The starting design is a 75-residue helical minibinder that rests its second and third helices against a cyanobacterial target, the UPF0102 protein PCC7418_1074. All structures and changes in binding described here come from computer prediction, with nothing measured at the bench.

Target sequence: MVSLGELGEQVTAQWLQGQGWEILASRWRCRWGELDLVAYDRASTLSFVEVKTRQSRNWDADGLLAITSQKQRKLYRSAQMFLSAYPQFSELICRFDLALVKARLLSSERDCKTSLPPVTLNSPIFYHGYELTLTTYLEGID

Starting design: QKELFNRVMREAKRGFELAKRKEDKQLAARVFLSLVKVLQEAGTKEVVREGQRRLWKMFIRAMREIEEEQERRAQ

Here is the predicted structure of the unmutated complex.
């Protein structure tokens, strides 16, 4: 079963691809932590995208506050590890982005889609039993 | 577009000052998110990018000032 966090990452990745970005890695792990998504704009920029997926009433504020509490040091070390492992990207402009995804568990069973539909900002999709909406994408939160 | 940007910045200053006075991190987060949404709904791409960047800096500063004040009172 795919976790809610993983669903949010898939939604965000789909949206980024529709914006012309290439997804180089998802859930990339190293000894200091995990990078949710690593995206490349096919030109000059590499983005490390943190994705926060929540069902709570204050889902967007909770997600924003979670990134401001201190995991940034581990995030930076994980990004450095990625660049060491893939030095072909070391000359790119690097930044950190934040995606906020709203999730609502569907109360009745619907036909589950096996492929993710196109994703538009603020428009819900129905996937794996959830209503999922990418509501916020912040560039350069570092 | 200049009027939108200036209005958002005025509201941001007011909202972040209130959040700092109340030492209310949730209020700071809501000020940030609501004003980003205003920019996204009415601004050009350039105004949105610059406005979001400035709002983020103001938000992070507000959060740090709240934390510093709370640490001072704990000592």
């Amino acid at each position: 079963m795919v976790s809610l966090g993983e669903l949010g990452e898939q939604v965000t990745a789909q949206w980024l691809q529709g914006q012309g970005w290439e997804i180089l890695a998802s859930r990339w792990r190293c000894r200091w932590g995990e990078l949710d998504l690593v995206a490349y704009d096919r030109a000059s920029t590499l983005s490390f995208v943190e994705v926060k997926t929540r069902q709570s009433r204050n889902w967007d504020a909770d997600g924003l506050l979670a990134i401001t509490s201190q995991k940034q040091r581990k995030l930076y070390r994980s990004a450095q590890m990625f660049l060491s492992a893939y030095p072909q990207f070391s000359e790119l402009i690097c930044r950190f982005d934040l995606a906020l995804v709203k999730a609502r568990l569907l109360s009745s069973e619907r036909d589950c889609k096996t492929s993710l539909p196109p994703v538009t900002l603020n428009s819900p999709i129905f996937y794996h039993g959830y209503e999922l909406t990418l509501t916020t994408y912040l560039e350069g939160i570092d | 577009q200049k009027e939108l940007f200036n209005r958002v910045m005025r509201e941001a200053k007011r909202g972040f000052e209130l959040a700092k006075r109340k030492e209310d991190k949730q209020l700071a987060a809501r000020v940030f998110l609501s004003l980003v949404k205003v920019l996204q709904e009415a601004g050009t791409k350039e105004v949105v990018r610059e406005g979001q960047r400035r709002l983020w800096k103001m938000f992070i500063r507000a959060m740090r000032e709240i934390e510093e004040e709370q640490e001072r009172r704990a000592q």

From helix 2, the binder's Gln26, Ala29, Phe32 and Leu33 cover a largely nonpolar target patch made of Asp60, Ala61, Leu64, Leu65 and Leu138. From helix 3, its Phe59 and Met63 meet target Leu64 and Leu65, respectively. Binder Trp56 lies against target Leu64, Leu138 and Ile141 and hydrogen-bonds to the backbone of Ile141. Each variant below alters the binder and is compared with the parent sequence, meaning the best design up to that point.

## Position 60

What does serine do in place of Ile60, a helix 3 residue with no steady hold on the target? Predicted binding is unchanged, and the substitution is not kept. Serine makes no lasting contact either, so in this pose the larger side chain seems to contribute little.

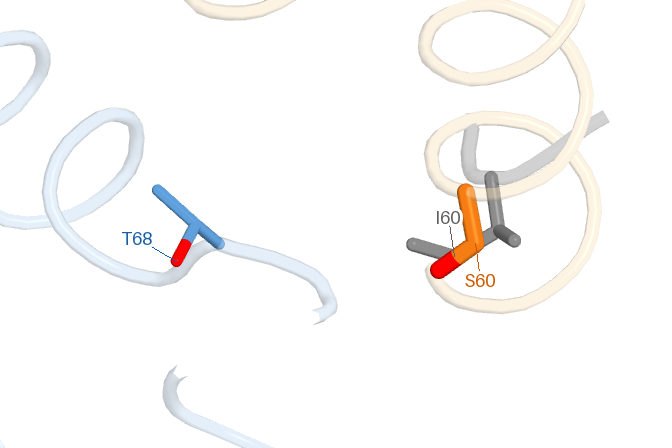
Serine in place of Ile60 near target Thr68, with the old side chain gray, the new one orange and target residues blue. The close-ups each come from a single predicted structure, whose polar contacts are dashed; the text follows the consensus of the predictions, so the two can differ.

## Position 52

Gln52, in helix 3, grazes target Tyr137 and Leu138, so what happens with glycine in its place? The modelled interaction gets stronger, and this variant becomes the parent sequence.

Glycine only brushes target Leu138, but its surroundings change. Binder Gln40 now hydrogen-bonds to the backbone of target Thr135 and Tyr137, and binder Gln26 reaches target Ala61, although binder Trp56 loses target Leu64. Glycine usually costs a helix some stability, yet removing the side chain here may let the binder settle closer to the target strand.

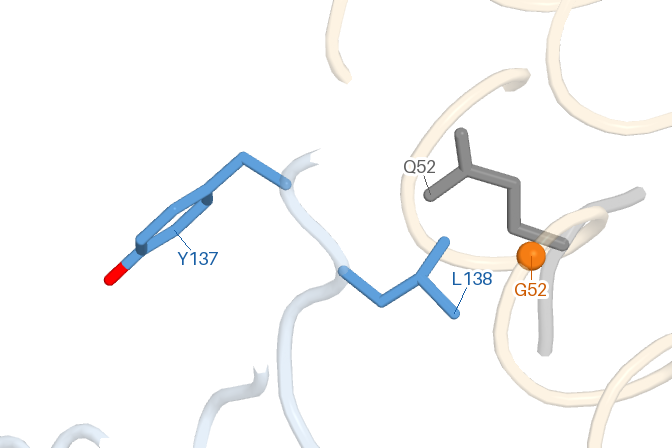
Glycine in place of Gln52, with target Tyr137 and Leu138.

## Position 32

How does the design fare with leucine in place of Phe32, whose ring projects from helix 2 onto target Leu138? Computed binding goes up, and leucine is carried forward. It has no steady target contact, and binder Arg53 also stops pressing on target Gly140. The contacts do not explain the gain, though a smaller side chain might ease crowding.

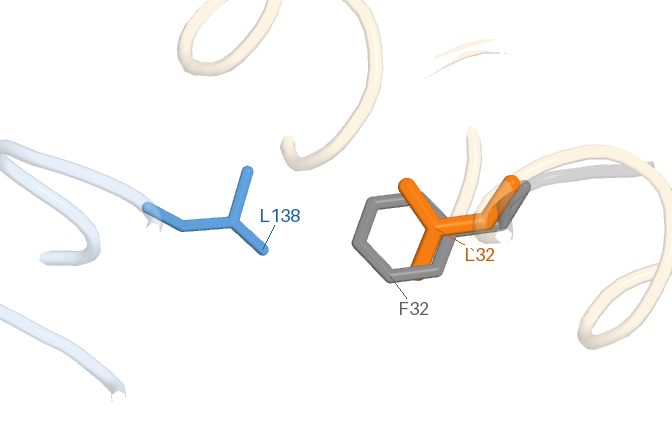
Leucine in place of Phe32, with target Leu138.

## Position 59

What follows from alanine in place of Phe59, which leans from helix 3 on target Leu64? The modelled interface is about as good as before, so the parent sequence stays.

Alanine loses the contact, but binder Trp56 regains target Leu64, binder Ile60 meets target Leu65, and binder Arg64 hydrogen-bonds to target Thr68. These neighbors appear to make up for the missing ring.

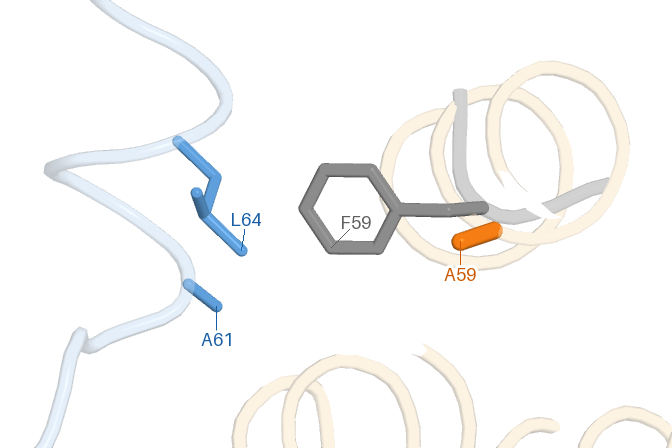
Alanine in place of Phe59, with target Ala61 and Leu64.

## Position 32 again

Leu32 has no steady target partner, so how does the longer, flexible methionine do in its place? Computed binding goes down, and leucine remains.

Methionine reaches target Leu64 and Leu138, and other helix 2 residues gain contacts with target Ala61 and Leu65, while binder Ile60 loses target Thr68. The binder may be shifting toward helix 2 at the expense of helix 3. Added contacts need not mean a better prediction.

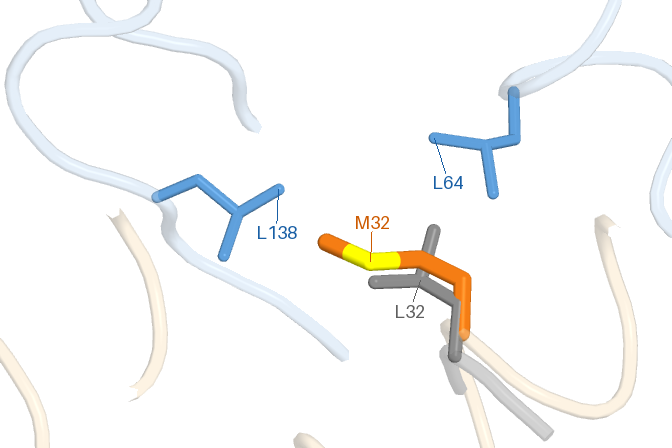
Methionine in place of Leu32, with target Leu64 and Leu138.

## Position 63

What comes of threonine in place of Met63, a helix 3 residue lying across target Ala61 and Leu65? Predicted binding holds level, and the variant is set aside. The shorter threonine loses steady contact, but binder Leu33 finds target Leu100, and binder Trp56 recovers both target Leu64 and its hydrogen bond to the target's Ile141 backbone. Those gains plausibly offset the loss.

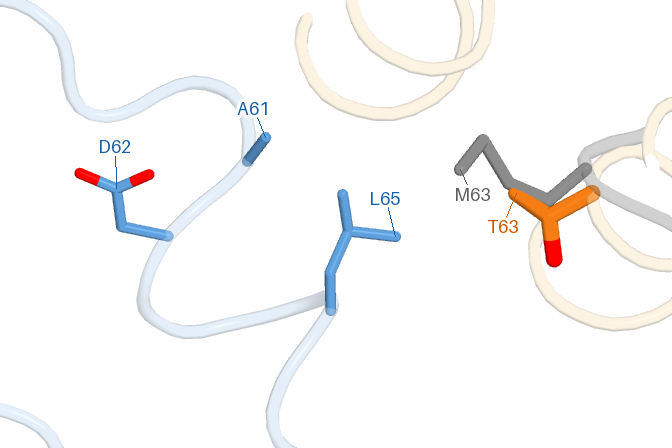
Threonine in place of Met63, with target Ala61, Asp62 and Leu65.

## Position 29

Ala29 sits in helix 2 against target Ala61, so what is the effect of leucine in its place? The modelled interface deteriorates sharply, and alanine stays. The variant cannot be placed reliably on the target, leaving no new contacts to read. The likely cause is space: where the two chains approach this closely, a methyl group fits and a branched side chain may not.

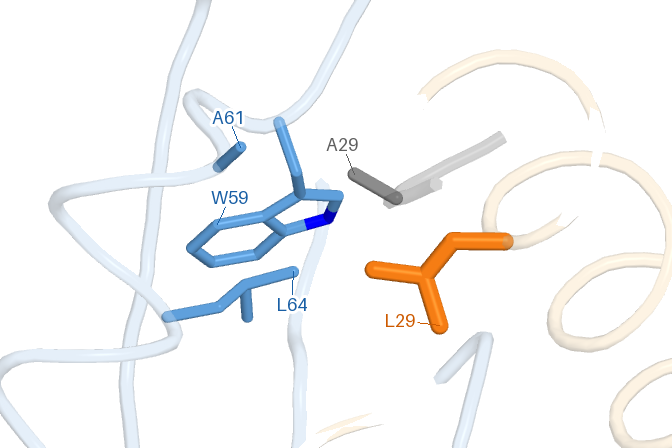
Leucine in place of Ala29, laid onto the parent sequence's pose, with target Trp59, Ala61 and Leu64.

## Position 33

How does phenylalanine behave in place of Leu33, the helix 2 residue now resting on target Trp59? Predicted binding is greatly reduced, so leucine is retained. The ring still meets target Trp59 and also reaches target Leu100, which leaves the loss unexplained by contacts alone. A broad, rigid ring may fit this spot less comfortably than leucine.

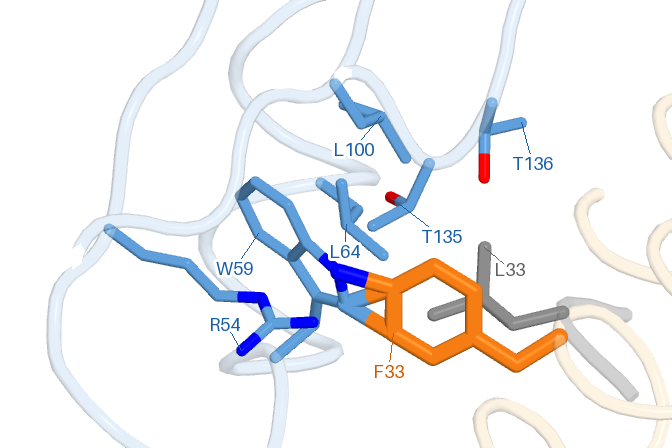
Phenylalanine in place of Leu33, with target residues including Trp59, Leu64 and Leu100.

## Position 67

What does a charge reversal bring, with lysine in place of Glu67, which skims target Leu65 from helix 3? Computed binding stays about the same, and the parent sequence stands. Lysine finds no steady partner, consistent with a peripheral position where either charge is tolerated.

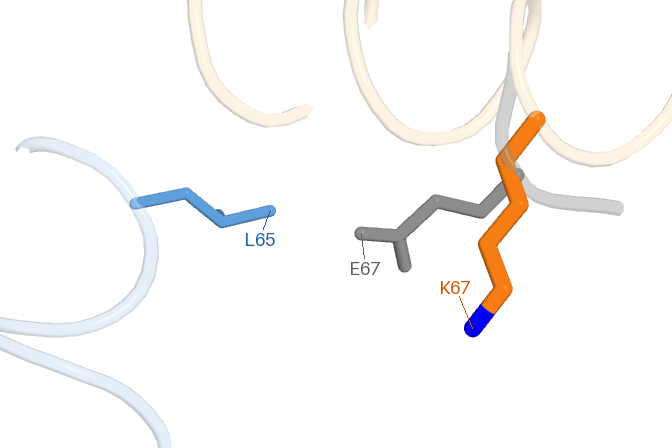
Lysine in place of Glu67, with target Leu65.

## Position 53

Arg53, in helix 3, only lightly touches target Glu139 and Gly140, so what happens with glutamine in its place? The modelled interaction gets much weaker, and arginine is kept. No dependable binding pose emerges. Losing a positive charge near the acidic target Glu139 could matter, as could losing side-chain length, but such faint contacts do not account for so large a drop.

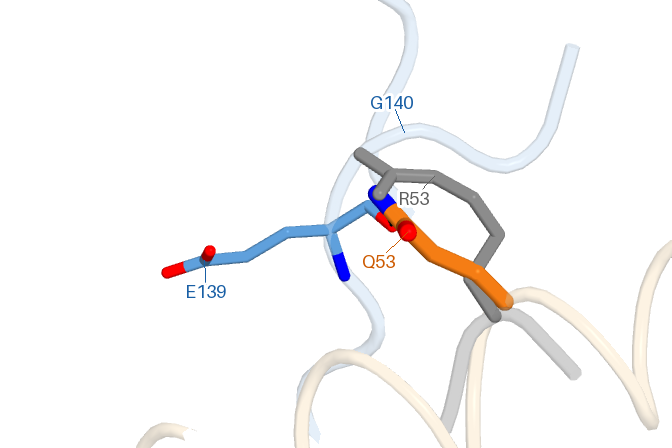
Glutamine in place of Arg53, with target Glu139 and Gly140.

## Positions 29 and 52

What results from methionine in place of Ala29 together with tryptophan in place of Gly52? The old residues sit against target Ala61 and just within reach of target Leu138, respectively. Computed binding falls steeply, and neither substitution is adopted.

The variant has no trustworthy pose. Both changes add bulk where the earlier variants favor small residues, so crowding is a reasonable guess, though the blame cannot be divided between them.

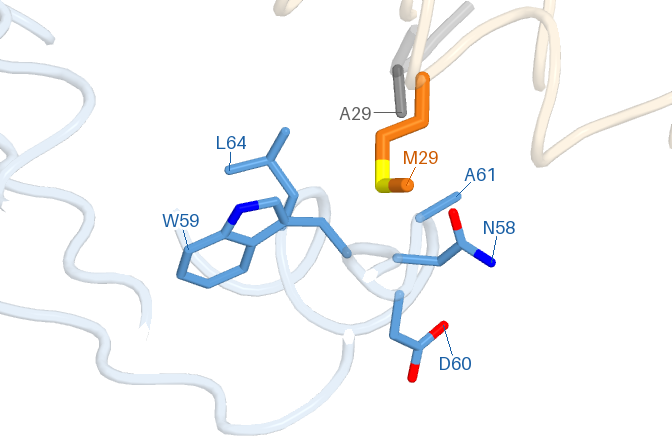
Methionine in place of Ala29, with target residues including Trp59, Ala61 and Leu64.

## Positions 59 and 67

How do alanine in place of Phe59 and lysine in place of Glu67 act together? In the parent sequence, the phenylalanine lies on target Leu64 and the glutamate grazes target Leu65. The modelled interface improves, and both substitutions enter the parent sequence.

As with alanine alone, binder Trp56 gains target Leu64, binder Ile60 gains target Leu65, and binder Arg64 hydrogen-bonds to target Thr68. Lysine merely skims target Leu65. Neither substitution helps detectably by itself, so the gain belongs to the pair. Small benefits may add up, but the contacts do not show how.

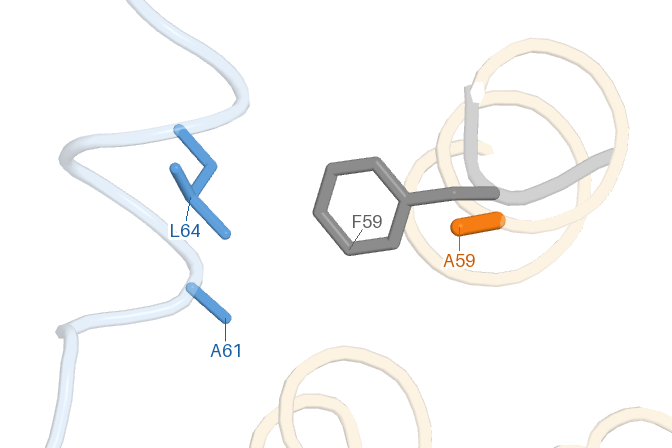
Alanine in place of Phe59, with target Ala61 and Leu64.

## Position 32 in a new setting

Leu32 now brushes target Leu64, so what does methionine do in its place this time? Predicted binding is essentially unchanged, and leucine stays. Methionine touches target Leu64 and Leu138 only lightly. Its earlier penalty is gone, perhaps because the smaller residue at binder position 59 leaves more room.

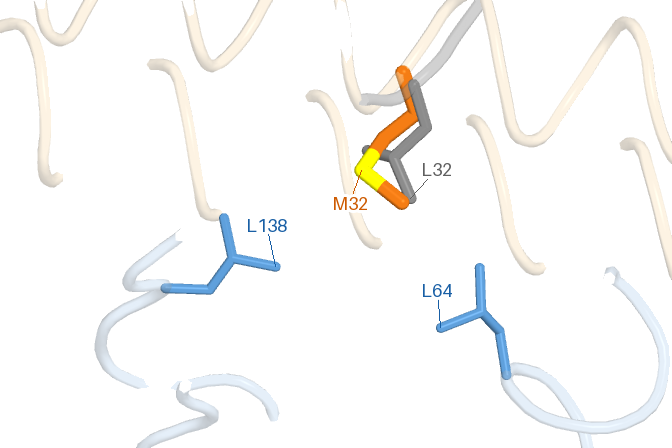
Methionine in place of Leu32, with target Leu64 and Leu138.

## Positions 32 and 64

What if methionine in place of Leu32 comes with asparagine in place of Arg64? The leucine grazes target Leu64, while the arginine, in helix 3, hydrogen-bonds to target Thr68. The modelled interaction is about equally strong, and the pair is not kept.

Methionine makes the same light contacts as before. Asparagine drops the bond and just brushes target Leu65, and binder Gln26 loses a hydrogen bond to the backbone of target Trp59. Neither bond seems essential in this variant.

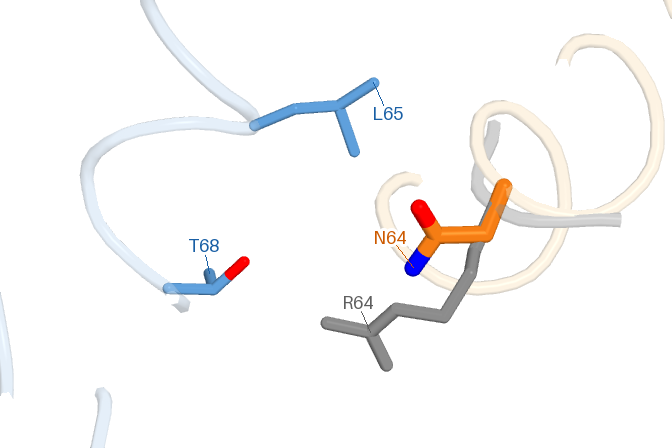
Asparagine in place of Arg64, with target Leu65 and Thr68.

## Positions 33 and 60

How does the binder respond to tyrosine in place of Leu33 and methionine in place of Ile60? The leucine rests on target Trp59, and the isoleucine on target Leu65 and Thr68. Computed binding goes down a long way, leaving the parent sequence as it is.

Tyrosine meets target Trp59 and Thr135, methionine trades the old partners for target Leu64, and binder Gln26 loses target Ala61. The earlier phenylalanine result makes the ring at position 33 a suspect, but methionine may share the responsibility.

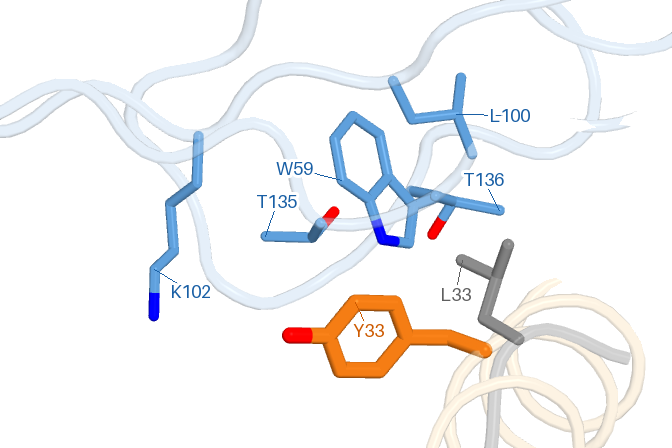
Tyrosine in place of Leu33, with target residues including Trp59, Leu100 and Thr135.

## Position 14

What is the effect of glutamate in place of Arg14, a helix 1 residue with no steady target contact? Predicted binding hardly moves, and arginine remains. Glutamate makes no contact either, and is probably too distant for its charge to matter.

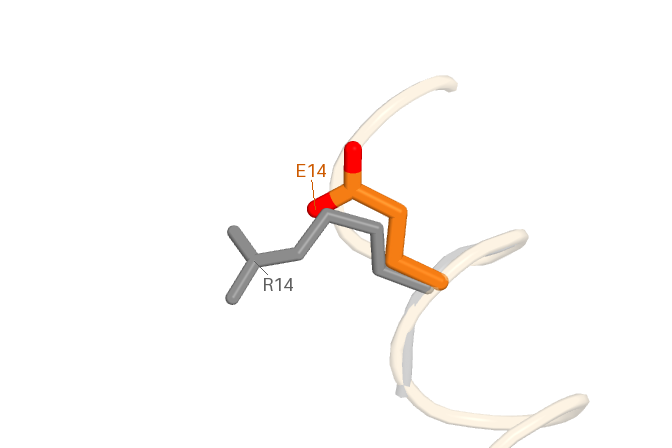
Glutamate in place of Arg14, with no target residue close enough to draw.

## Positions 53 and 56

What happens with methionine in place of Arg53 and phenylalanine in place of Trp56? The arginine skims target Glu139 and Gly140. The tryptophan nestles among target Leu64, Thr68, Leu98, Leu138 and Ile141 and hydrogen-bonds to the Ile141 backbone. The modelled interaction gets weaker, and both old residues stay.

Methionine keeps the light contacts, and binder Arg49 no longer sits near the like-charged target Arg95. Phenylalanine retains most of the packing but misses target Leu64 and has no ring NH to donate the hydrogen bond. That is a plausible cost, though position 53 has also proved sensitive, so the two effects cannot be separated.

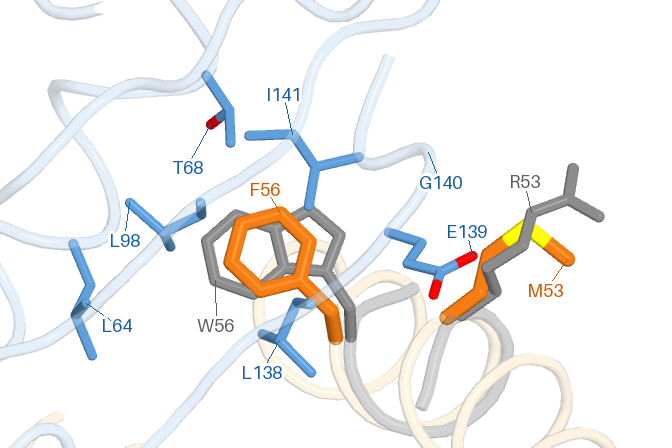
Phenylalanine in place of Trp56 and methionine in place of Arg53, with target residues including Leu64, Leu138, Glu139 and Ile141.

## Position 37

Lys37 extends from helix 2 to lie against target Asn122, so how does alanine do in its place? Computed binding is much the same, and the substitution is not taken up. Alanine loses the contact, suggesting that this touch on a target loop adds little.

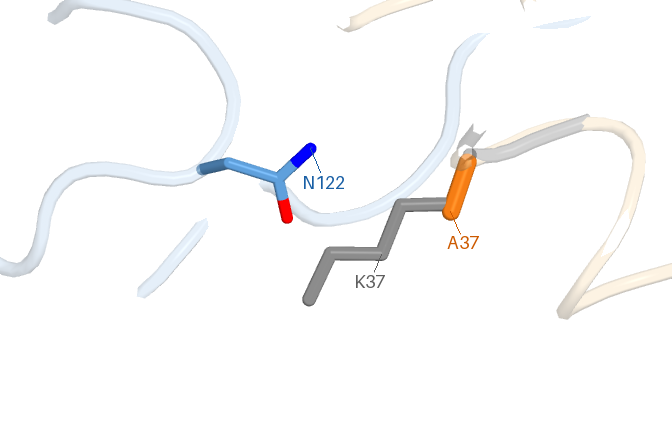
Alanine in place of Lys37, with target Asn122.

## What the target asks of a binder

The best design overall carries leucine in place of Phe32, glycine in place of Gln52, alanine in place of Phe59 and lysine in place of Glu67. Its predicted binding is greatly improved over the start, and its interface is modelled with confidence.

Final design: QKELFNRVMREAKRGFELAKRKEDKQLAARVLLSLVKVLQEAGTKEVVREGGRRLWKMAIRAMREIKEEQERRAQ

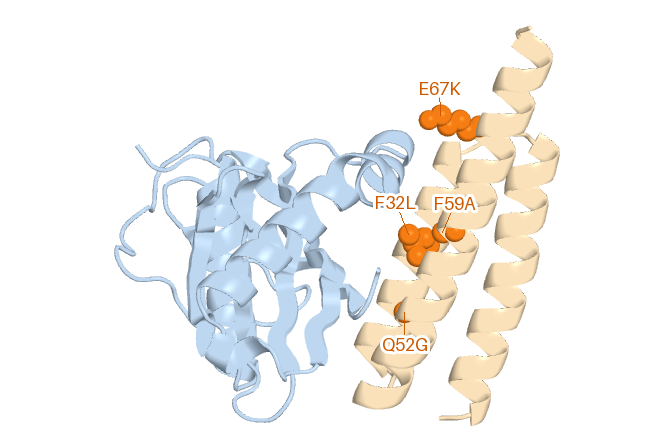
The final complex, with the target pale blue, the binder pale orange and side chains that differ from the start as orange spheres.

The predictions favor a nonpolar core centered on binder Trp56, whose ring fills the site around target Leu64, Leu98, Leu138 and Ile141 and also supplies a backbone hydrogen bond. Binder Ile60 and Met63 extend the core over target Leu65, while binder Leu33 rests on target Trp59 and binder Val36 on target Leu138.

Around this core, binder Gln26 hydrogen-bonds to the backbone of target Trp59 and Ala61, and binder Gln40 to that of target Thr135 and Tyr137. Binder Lys25 and Arg49 form salt bridges with target Asp62 and Glu139, respectively. None of these polar binder residues is tested by substitution.

Elsewhere the predictions favor modest side chains on the binder: alanine at 29, glycine at 52, leucine at 32 and 33, and alanine at 59 when paired with lysine at 67. Arginine is best retained at 53, while positions 14, 37, 63 and 64 tolerate the changes tried. The things to avoid are bulk at 29, aromatic rings at 33, glutamine at 53, and the assumption that a side chain touching more of the target will improve predicted binding.